The target was a bacterial DUF2442 domain-containing protein, possibly a single domain of a longer chain. The site combined largely hydrophobic side chains from its helices with a stretch of strand and the neighbouring loops.

Target sequence: MNPRVITVEATNNHFLKLSFDNDEIKLFDASPFLDKGIFKELQDYNYFKQVSVAFGSVEWPNEQDFSYDTLYLLSKTLA

Starting nanobody: EVQLVESGGGLVKPGGSLRLSCAASGFVSSIVAMAWFRQAPGKEREFVSAILSNGTTMYADSVKGRFTISRDNAKNSLYLQMNSLRAEDTAVYYCAAATAESKSLEFTYWGQGTLVTVSS

Folding the sequences together gives this model.
Amino acid sequence: MNPRVITVEATNNHFLKLSFDNDEIKLFDASPFLDKGIFKELQDYNYFKQVSVAFGSVEWPNEQDFSYDTLYLLSKTLA
Amino acid sequence: EVQLVESGGGLVKPGGSLRLSCAASGFVSSIVAMAWFRQAPGKEREFVSAILSNGTTMYADSVKGRFTISRDNAKNSLYLQMNSLRAEDTAVYYCAAATAESKSLEFTYWGQGTLVTVSS
Repeated sequence: MNPRVITVEATNNHFLKLSFDNDEIKLFDASPFLDKGIFKELQDYNYFKQVSVAFGSVEWPNEQDFSYDTLYLLSKTLA
Repeated sequence: EVQLVESGGGLVKPGGSLRLSCAASGFVSSIVAMAWFRQAPGKEREFVSAILSNGTTMYADSVKGRFTISRDNAKNSLYLQMNSLRAEDTAVYYCAAATAESKSLEFTYWGQGTLVTVSS
């Protein structure tokens, strides 16, 4: 039962700044995932920055999503 | 589709070591991340460690410095070297994978688990 995403902001170089409903703020590096499959579209930064929160996860207009579990587990806490 | 099969679990004394293996088969070229999770009796499944397709590794605080995750791409195999084992490491250990074939980035493929028991 990992925390859910409350806010998302695309930052430089394919990073997402995320706030979670447990008051944590984390930084997620999306770049390792973008050379395969449906995630290749995210390489275009103008598309990448259209990310929004949906049902506690994040999603893009063409239905890519990153689940809240994956975001929480694979993000780093900001100091 | 990806299939994952864990092996290497067993009984070990406190302070001992054990190496878990996970063989991946099927559409392995789509894998973007692999991870180990564990579930102790009566507890929720918890994250142990992950390795991303670019080689980045992550560890739960409870296992840092004792466990090492690694991957052999030629064998499509994931490993977890567990050192300095403690009784609280007793659990069923699961291999998991996330792929780029679904619209969601999530761990969708799971093995059936391998039991690790740390006991005197």

The structures and outcomes here all came from computation, not from an assay. Residues are numbered sequentially along each chain, without an antibody scheme.

At the start, the nanobody's CDR1 and CDR2 met target P32, F33 and K36, with CDR2 also reaching L74. Its framework residues F37 and F47 rested on target L73, while CDR3 ran along target residues 63 to 67 and reached F33, F39 and T70. Each design was compared with its parent, the best design up to that point.

The first design, S29T in CDR1, left predicted affinity about level with the parent's. Serine and threonine both hydrogen-bonded to target K36 through their backbone, so the added methyl group probably had little to alter. The parent was kept.

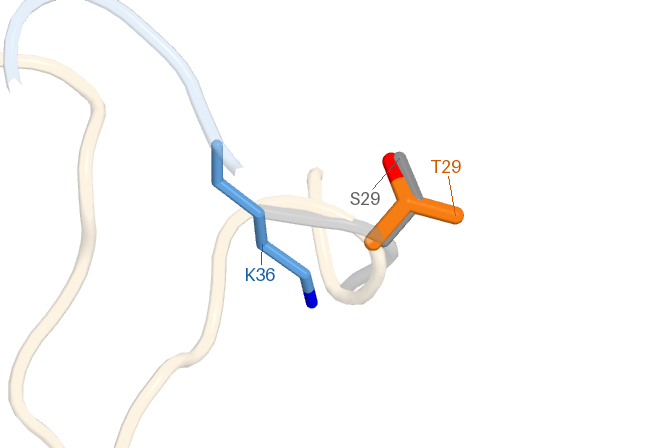
S29T beside target K36, with the old side chain in gray, the new one in orange and the target in blue. Here and below, any dashes link polar atoms that lie close in one sampled model; the text counts only contacts that most of the models share.

Carrying V32F in CDR1 and N54D in CDR2, the binder was predicted to attach far less firmly. In the parent, V32 lay against target F33 and K36, and N54 against target P32. The variant could not be placed reliably on the target, leaving no new contacts to inspect. Crowding by the ring or an unpaired charge could each have been responsible, and neither substitution was kept.

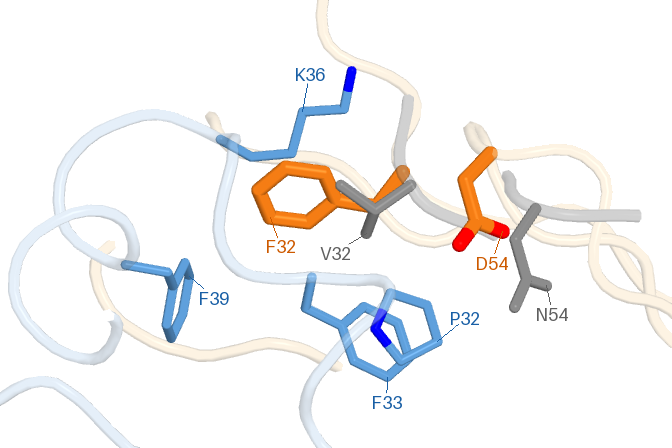
V32F and N54D with target P32, F33, K36 and F39.

Modelling suggested that with T99D and S104P, both in CDR3, the binder lost affinity. T99 had only grazed target F39, and aspartate found no consistent partner. Proline at 104 sat against target D65, F66 and S67 but gave up serine's hydrogen bond to D65. Binder contacts with target F33, K36 and F39 also thinned, although new ones formed with K76. The missing hydrogen bond was a plausible cause, but T99D could not be excluded. Both were dropped.

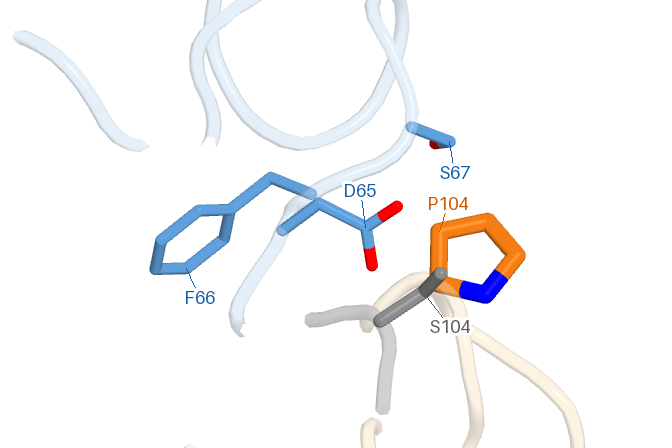
S104P with target D65, F66 and S67.

After L105A in CDR3, computed binding fell sharply. The leucine had nestled among target F33, F39, F66 and T70 while its backbone hydrogen-bonded to the target backbone at D65 and S67. Alanine kept that pairing and still touched the three rings, but lost the packing against T70, and some CDR1 and CDR2 contacts went too. A lone methyl group probably left this hydrophobic pocket underfilled. Leucine stayed.

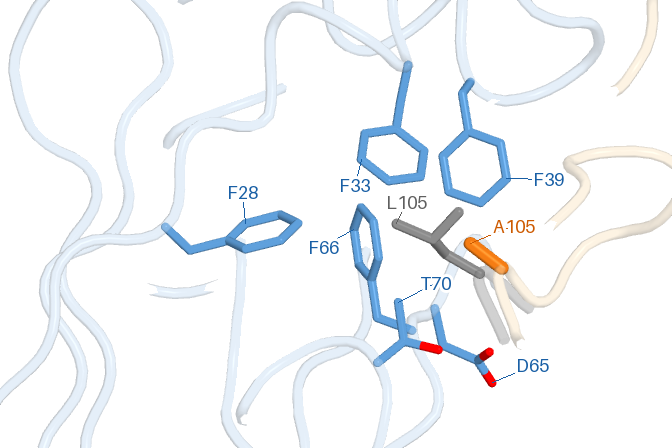
L105A among target F28, F33, F39, F66 and T70.

With S30Y in CDR1 and L105T in CDR3, the modelled complex appeared far less stable than the parent's. S30 had only brushed target K36, whereas L105 had occupied the aromatic pocket. A short, polar threonine would be expected to suit that pocket poorly, but no trustworthy arrangement of the complex emerged and the tyrosine's share was unknown. The pair was discarded.

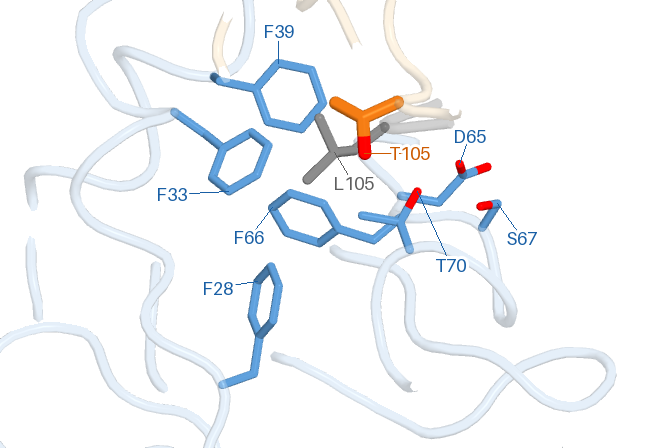
L105T with target F33, F39, F66, T70 and their neighbours.

For A100V in CDR3, predicted affinity declined from the parent's. Valine touched target K36 and F39 just as alanine had, but binder L105 lost its contact with F39. The branched side chain may have taken up enough room to disturb the neighbouring pocket. Alanine was retained.

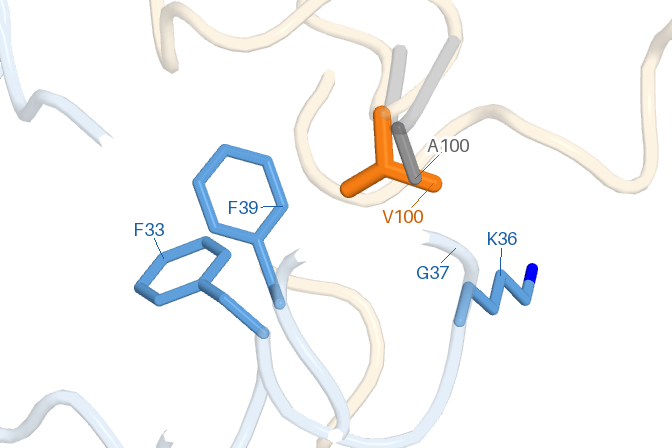
A100V with target F33, K36, G37 and F39.

Carrying M58F in CDR2, the binder was expected to hold the target more firmly. Methionine had lain against target L74; phenylalanine kept that contact and extended to K76, while binder S53 lost its hydrogen bond to the backbone of target P32. A less flexible hydrophobic side chain may have sat more favourably on L74. This design became the parent.

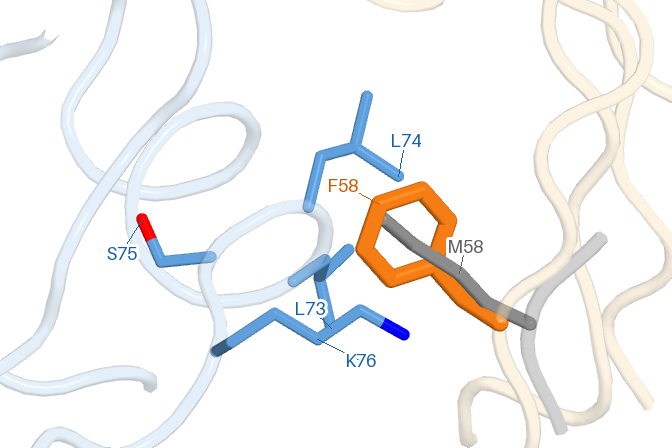
M58F with target L73, L74, S75 and K76.

Upon S53G in CDR2, modelling suggested that the binder roughly retained its affinity. In this parent the serine made only glancing contact with target P32, and glycine made no lasting contact at all. With the hydrogen bond already gone, there was apparently little left to lose. The substitution was not carried forward.

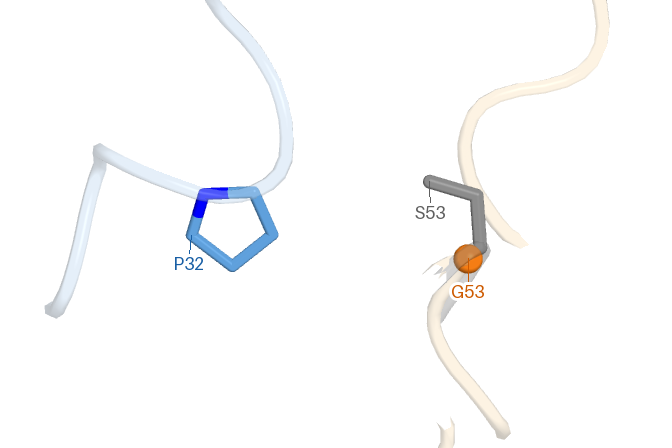
S53G beside target P32.

With V32L in CDR1 and K103Y in CDR3, binding moved upward in the model. Leucine kept valine's contacts with target F33 and K36 and also reached F39, which binder A100 ceased to touch. Tyrosine gave up the salt bridge that lysine made to target E63 in this parent, yet still lay against I38 and E63 and kept the backbone pairing with D65. Fuller hydrophobic coverage at either position could have explained the gain, but neither was tested alone. Both passed into the new parent.

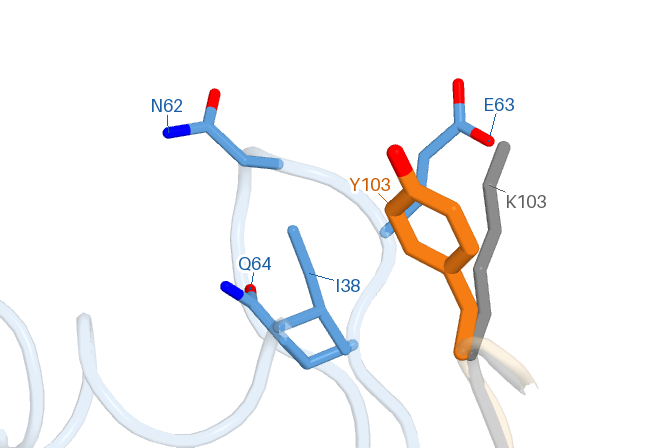
K103Y with target I38, N62, E63 and Q64.

Carrying A100S, the predicted complex appeared about as stable as the parent's. Serine, like alanine, rested against target K36. Set beside the valine result, this suggested that size mattered more than polarity at this CDR3 position, although the two were tried in different parents. Alanine remained.

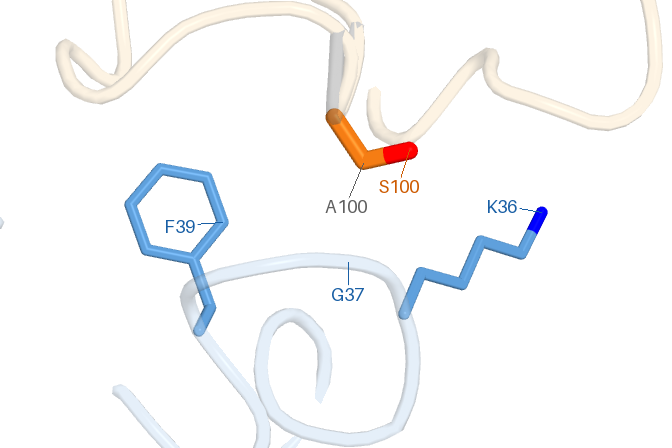
A100S with target K36, G37 and F39.

For N54Y in CDR2 together with A100L in CDR3, the prediction was a steep decline in affinity. N54 had touched target P32, and A100 target K36, but the variant gave no dependable binding geometry. Leucine at 100 fitted the idea of too much bulk in a tight space, though the tyrosine could also have done the damage. Neither was adopted.

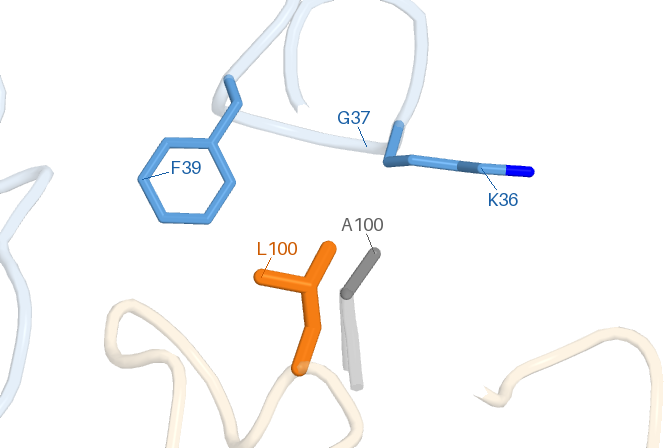
A100L with target K36, G37 and F39.

When L105A was tried again in the current parent, the binder was predicted to attach much less firmly. Alanine again touched target F33, F39 and F66 without packing against T70. This time its backbone pairing with target D65 and S67 also disappeared, as did binder Y103's contacts with E63 and D65. CDR2 gained contacts along target L74 to K76, evidently too little to compensate. The leucine side chain seemed to help hold CDR3 against the strand, and it was kept.

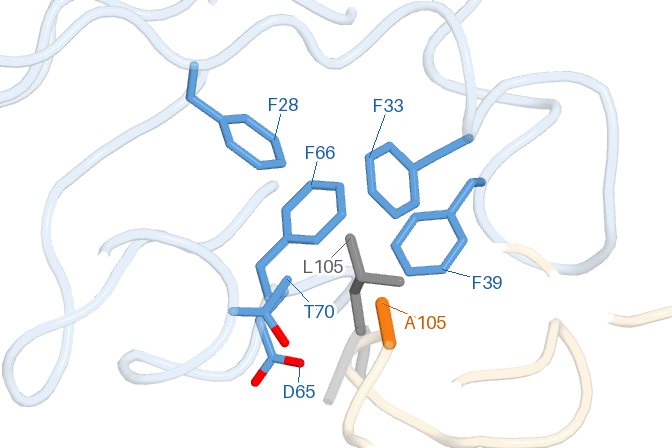
L105A with target F33, F39, D65, F66 and T70.

Modelling suggested that upon A98I in CDR3 the binder gained affinity. Alanine had made no persistent contact with the target, and isoleucine only lightly touched target T70 and L74, while binder L105 lost one of its backbone hydrogen bonds to S67. These contacts did not readily explain the gain; the larger side chain may have filled a gap or steadied the loop. The design became the parent.

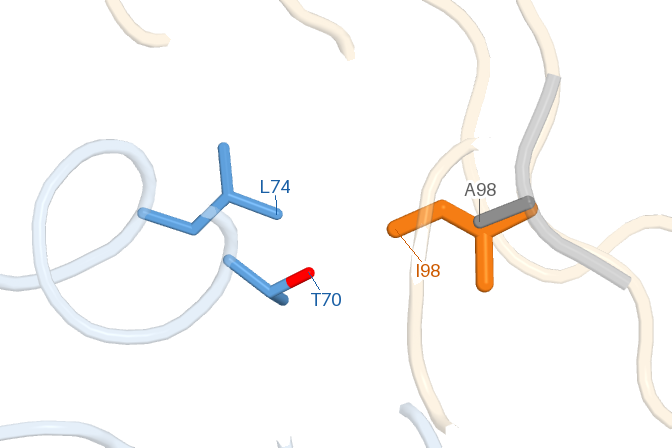
A98I with target T70 and L74.

After L105I, computed binding moved downward. Isoleucine preserved the contacts with target F33, F39 and F66 and the backbone pairing, but no longer packed against T70. In CDR1, I31 lost its backbone hydrogen bond to target K36, and L32 its contact with target F39. Since the two side chains are isomers, the pocket appeared sensitive to shape, with branching next to the backbone fitting less well. The parent stood.

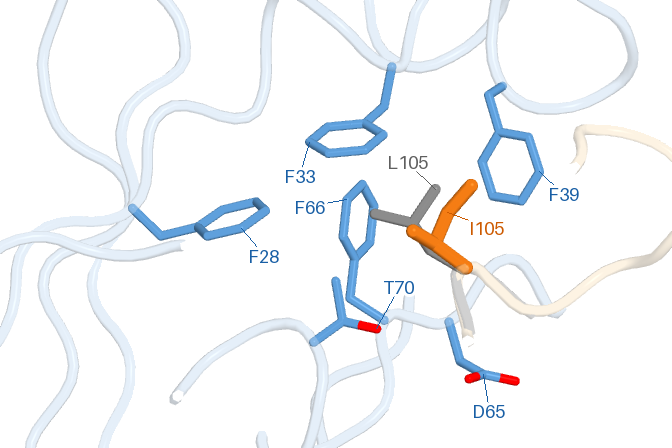
L105I among target F28, F33, F39, F66 and T70.

With S104Y in CDR3, the modelled complex looked far less stable than the parent's. Tyrosine lay against target D65 and S67 but did not reproduce serine's hydrogen bond to D65. New backbone hydrogen bonds, from binder T57 to target K76 and binder L105 to target S67, did not make up for the change. Proline had removed the same serine bond, so a small hydroxyl-bearing residue probably suited this aspartate best, with tyrosine's bulk perhaps adding to the cost. Serine stayed.

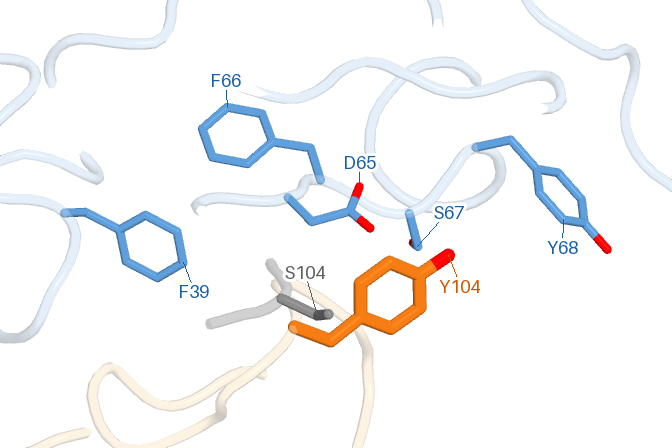
S104Y with target F39, D65, F66, S67 and Y68.

For F58V in CDR2, predicted affinity showed no real departure from the parent's. Phenylalanine by now spanned target L74, S75 and K76; valine touched only L74, and binder S53 regained its hydrogen bond to the backbone of target P32. Either that bond offset the loss, or the ring's longer reach mattered less than having a fairly rigid hydrophobic group on L74. Phenylalanine was retained.

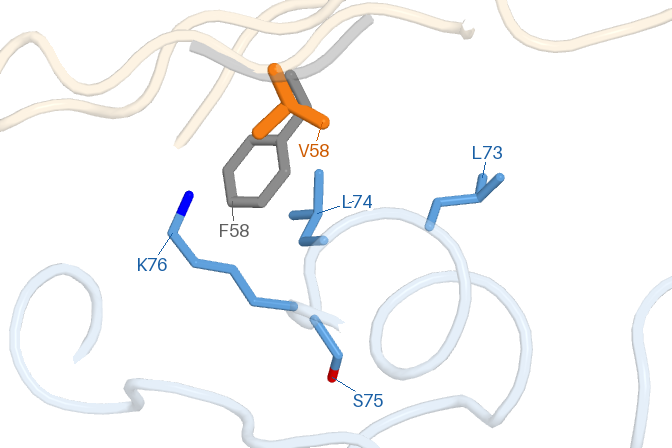
F58V with target L73, L74, S75 and K76.

The best design overall carried V32L, M58F, A98I and K103Y. It was predicted to bind far better than the starting nanobody, and its interface was modelled with confidence.

Final sequence: EVQLVESGGGLVKPGGSLRLSCAASGFVSSILAMAWFRQAPGKEREFVSAILSNGTTFYADSVKGRFTISRDNAKNSLYLQMNSLRAEDTAVYYCAAITAESYSLEFTYWGQGTLVTVSS

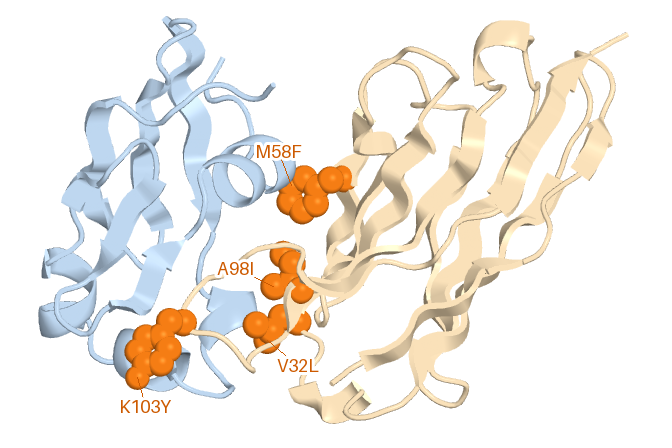
The final complex, with the target in pale blue, the binder in pale orange and the side chains from V32L, M58F, A98I and K103Y as orange spheres.

Taken together, the predictions favoured a binder anchored by CDR3, with leucine at 105 in the pocket formed by target F33, F39, F66 and T70, serine at 104 hydrogen-bonding to target D65, and the backbones of 103 and 105 paired with the target's. Binder position 100 did best with a small residue, alanine or serine. Around that core they favoured hydrophobic side chains: isoleucine at 98, phenylalanine or valine at 58 against target L74, and, as a pair, leucine at 32 by target F33 and F39 with tyrosine at 103 by target I38. Framework F37 and F47 covered target L73 in both the first and final structures but were never varied, while binder positions 29 and 53 tolerated modest changes.

The predictions argued against shortening or reshaping the binder's L105, putting a bulky residue in place of S104, or crowding position 100. Phenylalanine at 32 and substitutions at 54 also warranted caution, though they were only ever seen in combination with other changes.